# Reading a minibinder's interface with a CBS domain

The target is a CBS domain protein from Hahella, and the sequence used here may be one domain of a larger chain. Its site is a β-strand bordered by loops and helices, with a hydrophobic patch and several charged residues nearby.

The target's sequence: MNADIKISDFMDTHPAFVAADASIIEAVDILLKKGISGAPVVNEHKHVIGFISEKDCIKKLLLSSYHCDAPATVGEVMHKATVTVDPEASIVDLANYMDDHRPKVYPVVDDGKLVGVISRTHVLMALKQKQLQCSQHS

The starting design, an 88-residue minibinder: MNLLRKDGGFLVVFGPLDPLKKRLLREVVAEYPFKSGEQERIIRETAERALNAEGEGVPVNFKDPEDADAFVAIMAEVRERAAAERAQ

Structure prediction before any mutation:
């Protein structure tokens, strides 16, 4: 019996995402509704092209509040380079990669297309379950 | 060894850059304090792909997580400088 835990076993399979031409306001609405700290940015084919976080939105909205200008687009604000993970990759490997200076949320991509997101909380849940399985099988 | 791909390595995806960010990418790479000649070669090759990217979601796989970190940091600096120039 294979006890390996894959990213696809614990990822959110209905991930929030935003389009690059969406406004920052629309992105904030999505982040608040889902209770998440960031979301992948995708194109019309659902390929991941960037990432936007609450921190990015806060920073931009503070600057624009002084001028009442039209909100920036996600594409203007997003991080253009982002680390992604495979759905078949090991959760343990992701846990070892995670660090304070690295992202807390990762897009899960299959052949470039967004299929989920995995967060520090998902990894924690998986590691807890792995520990319980070791205790129960002994 | 940390593997975020079934084939090994650390996958970074990126999209095409507008002309301002292309200029800034060249500047930031020229200034970057590479840890080794090997890192410099890898990052310069990756930057050329970013400068010539025609599509979105272009994948680059790094075998060393420090190289992935370096590229992500370079792209983040480009983003910060572009924002600062746009605010002028």
């Amino acid at each position: 019996m294979n006890a390996d835990i894959k990213i696809s076993d614990f990822m959110d399979t209905h991930p929030a995402f935003v389009a690059a031409d969406a406004s920052i306001i629309e992105a904030v609405d999505i982040l608040l509704k889902k209770g998440i700290s960031g979301a992948p940015v995708v194109n019309e084919h659902k390929h991941v092209i960037g990432f936007i976080s609450e921190k990015d939105c806060i920073k931009k909205l503070l600057l624009s509040s002084y001028h009442c200008d039209a909100p920036a687009t996600v594409g203007e604000v997003m991080h253009k380079a982002t680390v992604t993970v495979d759905p078949e990759a090991s959760i343990v490997d992701l846990a070892n990669y995670m660090d304070d200076h690295r992202p807390k949320v990762y897009p899960v991509v299959d052949d470039g297309k967004l299929v989920g997101v995995i967060s520090r909380t998902h990894v924690l849940m998986a590691l807890k379950q792995k520990q319980l399985q070791c205790s129960q099988h002994s | 060894m940390n593997l975020l791909r079934k084939d090994g390595g650390f996958l970074v995806v990126f999209g095409p850059l507008d002309p301002l960010k292309k200029r800034l990418l060249r500047e930031v790479v020229a200034e970057y304090p590479f840890k080794s000649g090997e890192q410099e070669r890898i990052i310069r090759e990756t930057a050329e792909r970013a400068l010539n990217a025609e599509g979105e979601g272009v994948p680059v796989n790094f075998k060393d997580p420090e190289d992935a970190d370096a590229f992500v940091a370079i792209m983040a600096e480009v983003r910060e400088r572009a924002a600062a120039e746009r605010a002028q």

Every structure and outcome here is computed, and none rests on a binding measurement.

The binder's first strand pairs with the target's backbone at Thr82 and Thr84. Its opening loop lies against target Val85, Leu94 and Tyr97, while its third helix forms salt bridges with target Asp56, Lys59 and Arg102. Each mutant is made from, and compared with, the best design so far, called the parent.

## The paired strand and the third helix

Binder Val13 pairs its backbone with target Thr82 and rests against Val48 and Thr84. What happens when V13E puts a charge there? The edit is predicted to diminish binding. The pairing and the Thr84 contact survive, and binder Glu56 gains a hydrogen bond to target His47, but the Val48 contact goes. Glutamate probably pays for shedding water in this partly nonpolar spot.

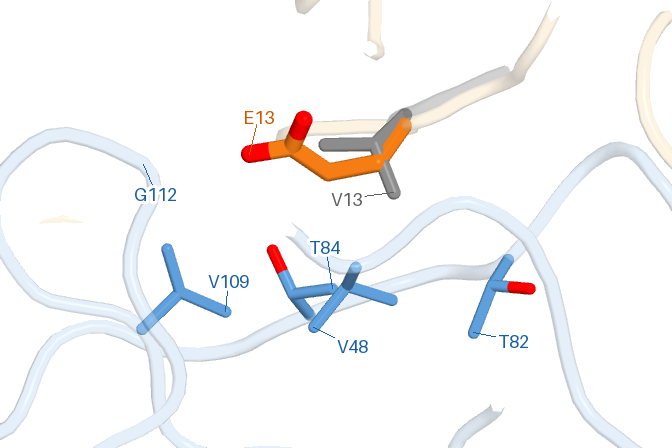
V13E is shown with the old side chain in gray, the new one in orange, and target residues including Val48, Thr82 and Thr84 in blue. These views use one predicted model apiece and draw its polar contacts as dashes; the text counts only contacts that most of the models share.

Binder Asp69 forms a salt bridge with target Arg102. How does D69E fare, with the same charge on a longer side chain? It is predicted to diminish binding. The glutamate cannot be placed reliably, so we can only suspect that reach matters as well as charge.

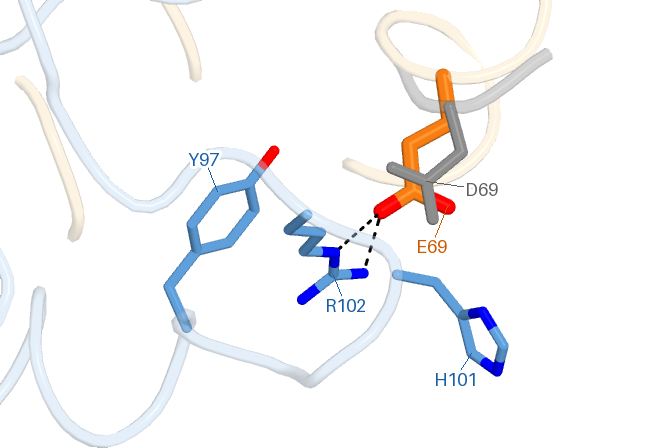
D69E is shown beside target Tyr97, His101 and Arg102.

## The opening loop

What about N2S, where the binder's asparagine only grazes target Asp93 and Asn96? Predicted binding is essentially unchanged, and the parent stays. Serine still brushes Asp93, and neither side chain seems to contribute much.

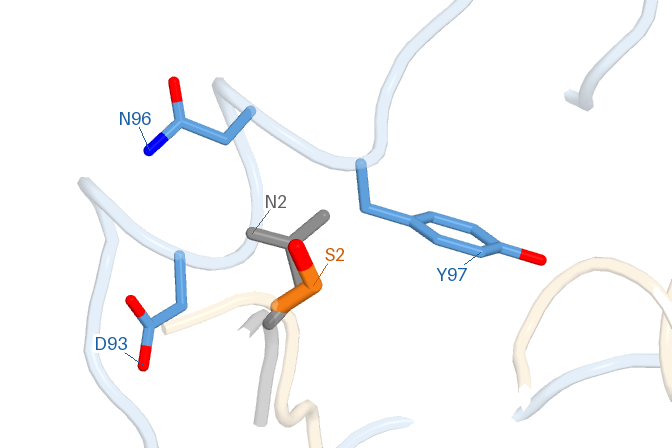
N2S appears with target Asp93, Asn96 and Tyr97.

Next door, binder Leu3 lightly meets target Ala89 and Asp93. What does the ring of L3Y do? It leaves predicted binding about where it was and is not kept. Tyrosine makes only faint contact with Asp93, so its extra surface probably goes unused.

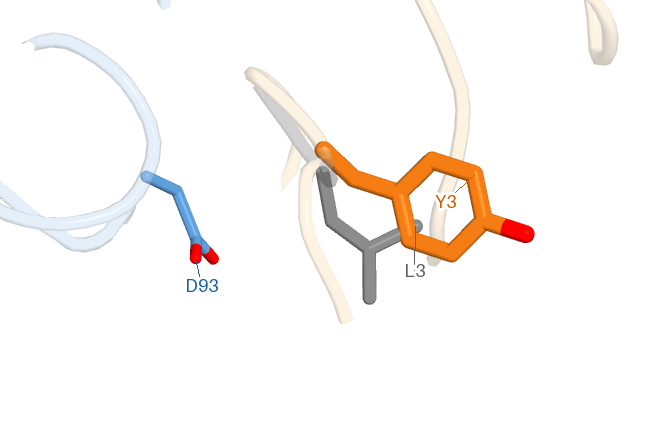
L3Y is drawn next to target Asp93.

## Around target Lys80, Ala81 and Tyr97

Binder Asp69 pairs with target Arg102, and binder Met75 leans on target Ala81. What follows from D69Y/M75V? Together the edits are predicted to diminish binding, and the placement of both new residues is uncertain. Tyrosine removes a charge and valine shortens a helix side chain; either could be responsible.

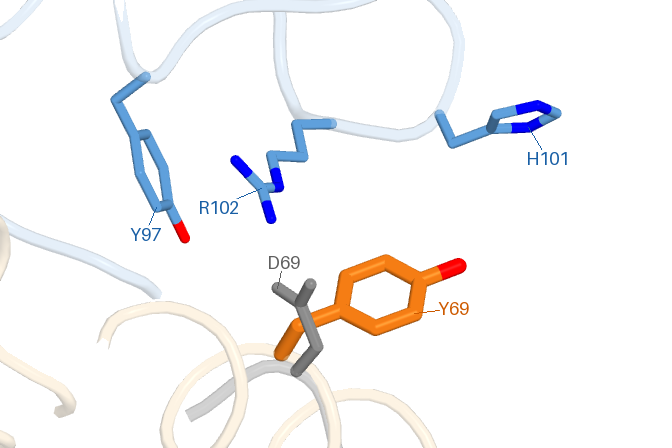
D69Y is shown with target Tyr97, His101 and Arg102.

Binder Gly15, just past the strand, skims target Ile49 and Lys80. How does the site respond to G15W? This edit is predicted to diminish binding. There is no dependable picture of the tryptophan, but the loop may need glycine's small size or backbone freedom.

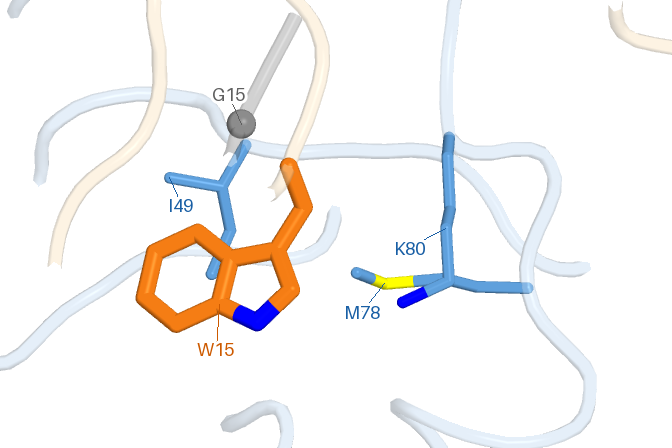
G15W appears among target Ile49, Met78 and Lys80.

Binder Phe71 sits against target Ala81. What if F71N makes it small and polar? The change is predicted to diminish binding sharply. The new contacts are unresolved, though losing the ring plausibly removes hydrophobic packing within the binder as well as at the interface.

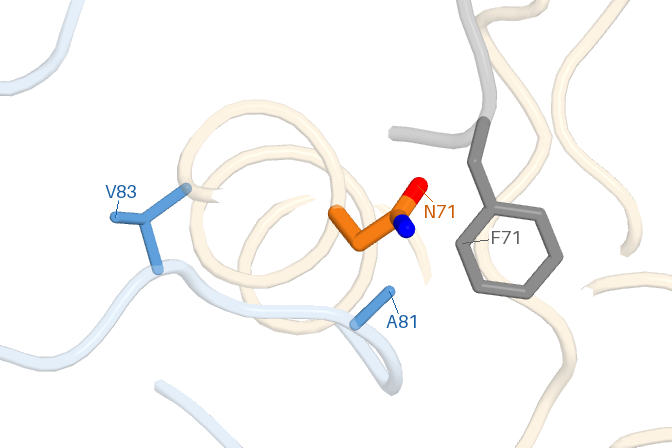
F71N, laid onto the parent's pose, is shown with target Ala81 and Val83.

Binder Arg79 bridges to target Asp56, hydrogen-bonds to the backbone of Val77 and Met78, and lies along Val77 and His79. What comes of G15Y/R79L, which also replaces the glycine near target Ile49 and Lys80? The pair is predicted to diminish binding, with neither residue reliably located. Leucine cannot make arginine's polar bonds, but the earlier tryptophan suggests that bulk at position 15 could also account for the loss.

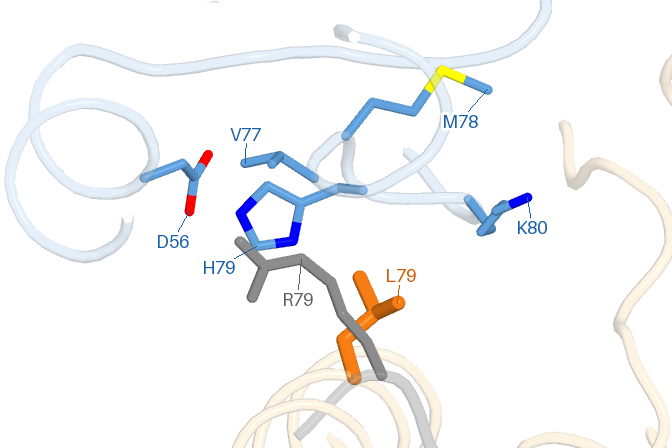
R79L is drawn with target Asp56, Val77, Met78, His79 and Lys80.

Binder Leu4 nestles among target Val85, Leu94 and Tyr97 and shares a backbone hydrogen bond with Asp86, while binder Gly57 just reaches target Val48 and Ile49. Where does L4Y/G57N land? It is predicted to diminish binding. The geometry is uncertain: tyrosine may crowd the patch, but its effect cannot be separated from the asparagine's.

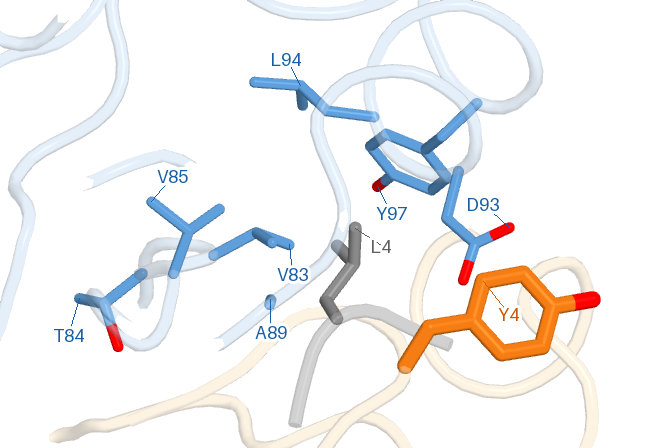
L4Y is shown near target Val85, Leu94 and Tyr97.

## The strand and its flanking loops

Binder Phe14 rests on target Ala81. What does a larger ring, F14W, bring? The edit is predicted to diminish binding. Tryptophan meets the same alanine and finds no new partner, so its added bulk may simply be harder to accommodate.

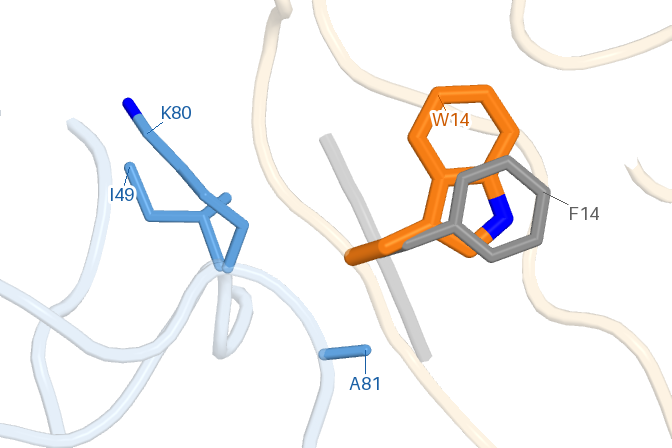
F14W appears with target Ile49, Lys80 and Ala81.

And if F14I replaces that ring over target Ala81 with a branched aliphatic chain? This is predicted to boost binding greatly, and the mutant becomes the parent. Ile14 itself only grazes target Lys80; binder Pro16 now settles on target Ile49, while binder Val13 leaves target Val48. A smaller, β-branched residue favors strand geometry and may let its neighbors seat better.

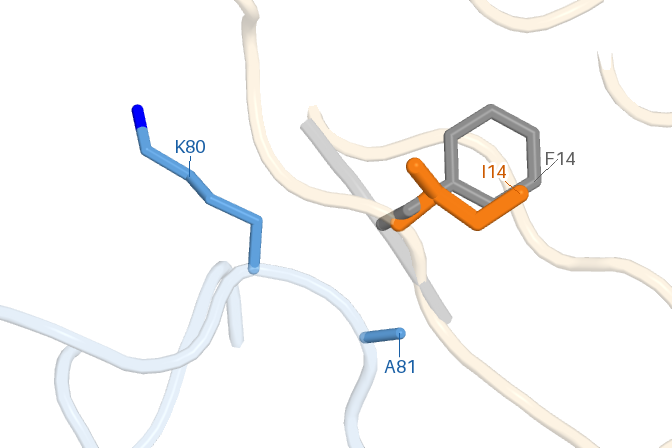
F14I is drawn beside target Lys80 and Ala81.

In this parent, binder Asn2 touches target Asn96 and hydrogen-bonds to its backbone, and binder Gly15 makes a backbone hydrogen bond with target Lys80. What should we expect of N2Y/G15E? It is predicted to diminish binding severely, and neither new residue has a trustworthy position. Suspicion falls on losing the glycine, given the other mutants there, although Tyr2 is never tested alone.

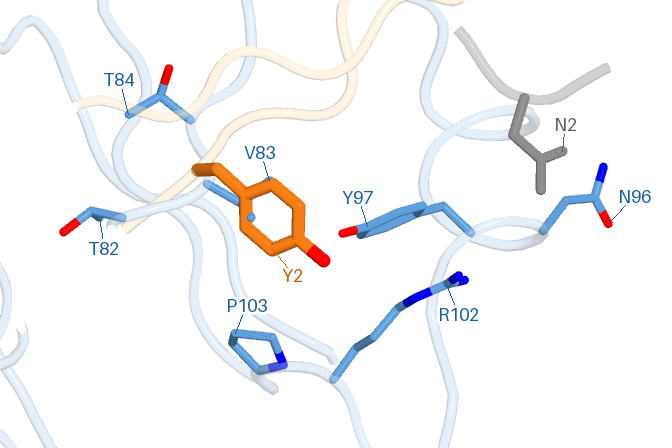
N2Y, overlaid on the parent's pose, appears with target residues including Asn96, Tyr97 and Arg102.

At the strand's other end, binder Phe10 lies against target Tyr97. What does F10V do? Valine is predicted to boost binding by a wide margin, and it is carried forward. It contacts target Val83 as well as Tyr97, and the backbone of binder Leu11 gains a hydrogen bond to target Thr84, though binder Arg79 loses its packing against target Asp56. Again, a compact β-branched residue probably helps the strands fit together.

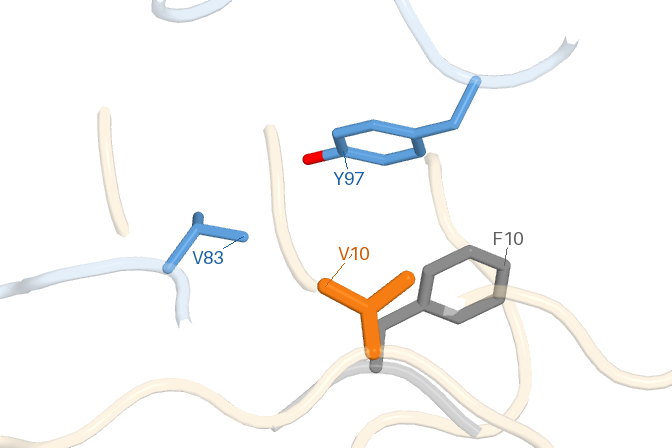
F10V is shown with target Val83 and Tyr97.

Binder Leu11 holds target Thr84 through its backbone. How does L11R compare? Predicted binding hardly moves, so leucine stays. Arginine keeps the backbone pairing, hydrogen-bonds to Thr84 and adds a salt bridge with target Asp86. The cost of ordering and desolvating this long side chain may cancel the gain.

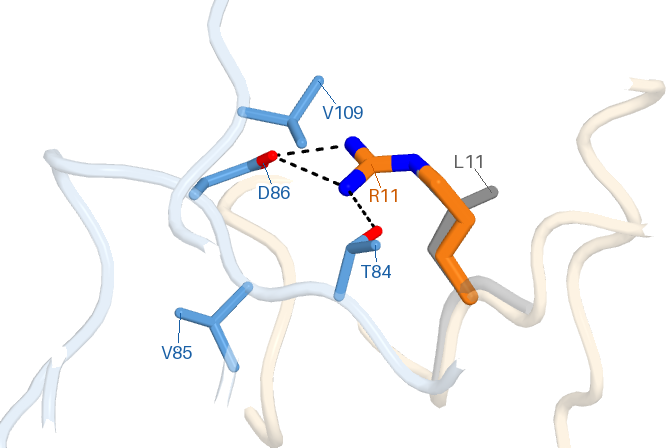
L11R appears alongside target Thr84, Val85, Asp86 and Val109.

## Beside target Lys80 and Ile49

Binder Lys21 sits close to target Lys80, and binder Gly57 has only glancing contact with target Val48 and Ile49. What is the effect of K21E/G57P? The pair is predicted to boost binding, and both edits join the parent. Glu21 lies against Lys80 and forms a salt bridge with it, and Pro57 rests on Ile49, while binder Glu56 gives up hydrogen bonds to target Asn43 and His47. Relief of charge repulsion, the proline's packing, or both could explain the gain.

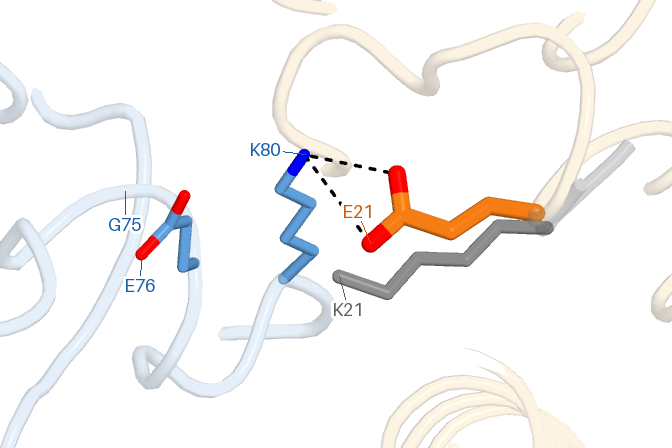
K21E is drawn with target Gly75, Glu76 and Lys80.

What, then, of E21L, which swaps the binder glutamate paired with target Lys80 for an uncharged residue? Binding is predicted to stay about level, and Glu21 is retained. Leucine still lies against the lysine, without the salt bridge. This suggests that contact without repulsion is enough here.

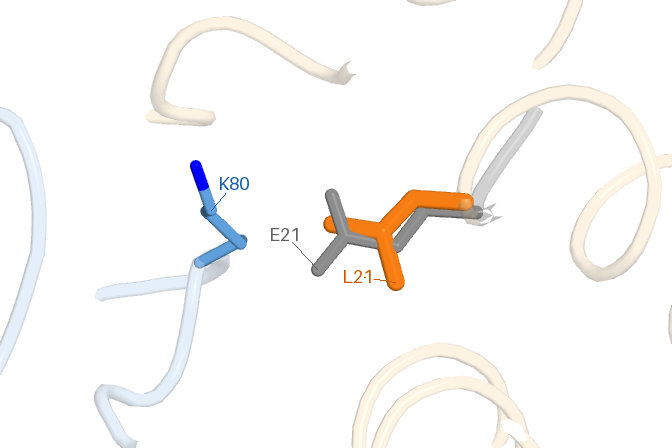
E21L is shown next to target Lys80.

Binder Ile14 has only a light touch on target Lys80. How does trimming it with I14V turn out? No real change in binding is predicted, and the parent stands. Valine brushes the same lysine, consistent with a compact, branched shape mattering more than direct contact.

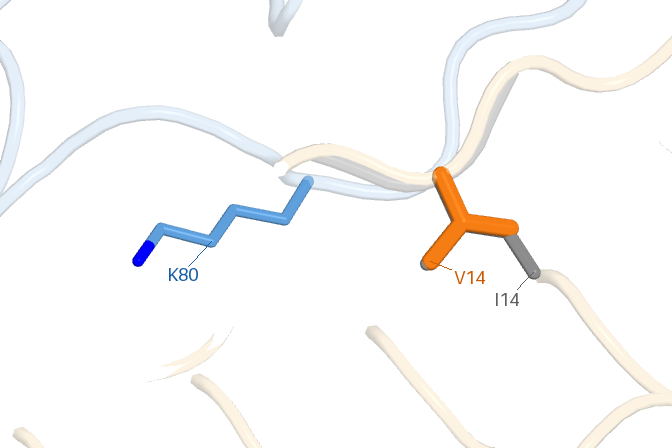
I14V appears beside target Lys80.

## The helix's charges and the hydrophobic patch

Binder Glu80 makes a salt bridge with target Lys59. What happens when E80D shortens it? Predicted binding holds steady, and the edit is not adopted. Aspartate keeps the bridge, and binder Arg79 gains a hydrogen bond to target His79. The flexible lysine can probably adjust to either length.

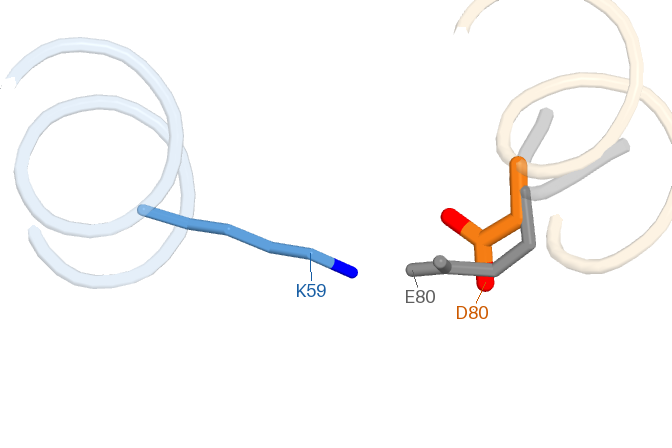
E80D is drawn with target Lys59.

Binder Leu4 still contacts target Val85, Leu94 and Tyr97, with its backbone bonded to Asp86. What does L4P make of that? The mutant is predicted to bind about as well as the parent, which stays. Proline, lacking an amide hydrogen, keeps Leu94 and Tyr97 but loses the backbone bond and the Val85 contact. The contacts do not explain the tie, though a stiffer loop might compensate.

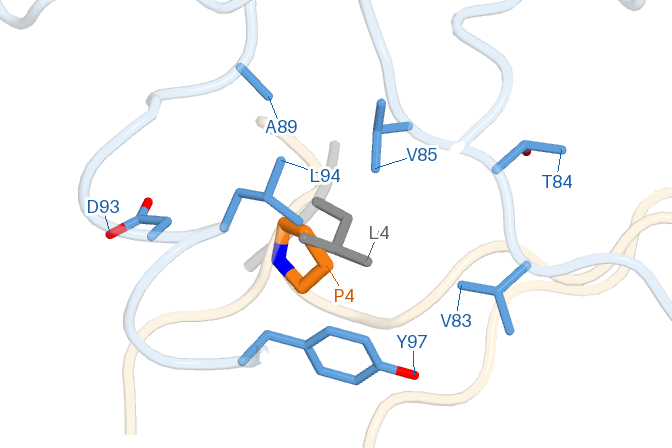
L4P is shown among target residues including Val85, Leu94 and Tyr97.

## The whole interface

The best design of the series carries F10V/F14I/K21E/G57P. It is predicted to bind far better than the start, and its interface is modelled with confidence.

Its sequence: MNLLRKDGGVLVVIGPLDPLEKRLLREVVAEYPFKSGEQERIIRETAERALNAEGEPVPVNFKDPEDADAFVAIMAEVRERAAAERAQ

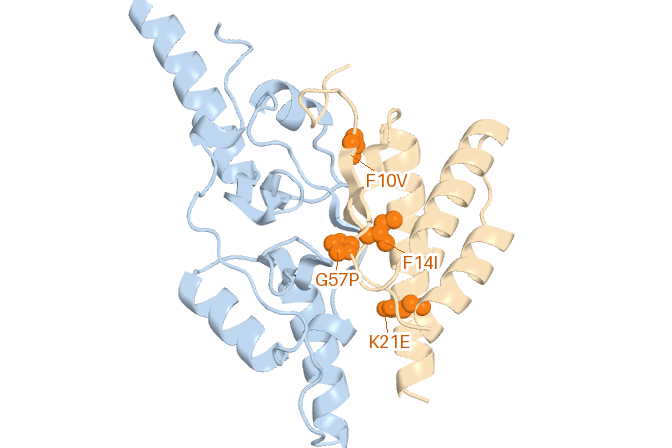
The whole complex is shown with the target in pale blue, the binder in pale orange, and side chains that differ from the start as orange spheres.

So what does this target want from a binder? The predictions favor a strand and adjoining loop whose backbone pairs with target Thr84, Thr82 and Lys80 through binder positions 11, 13 and 15. The clearest gains come from compact β-branched residues in place of rings: valine at binder position 10, and isoleucine or valine at 14. Valine is preferred over glutamate at 13, and every mutant that replaces Gly15 fares worse.

Around that strand, the predictions favor hydrophobic cover: binder Phe71, accompanied by Met75, over target Ala81, and leucine or proline at binder position 4 against target Leu94 and Tyr97. They also favor binder Pro57 on target Ile49 in combination with glutamate or leucine at binder position 21, beside target Lys80.

On the third helix, the favored design matches the target's charges, with binder Asp69 facing target Arg102, binder Arg79 facing target Asp56, and either acid at binder position 80 facing target Lys59. Binder positions 2, 3 and 11 tolerate the single edits tried. The predictions argue against aromatic bulk at binder positions 10, 14 and 15, glutamate at 13 or 69, and a small polar residue at 71.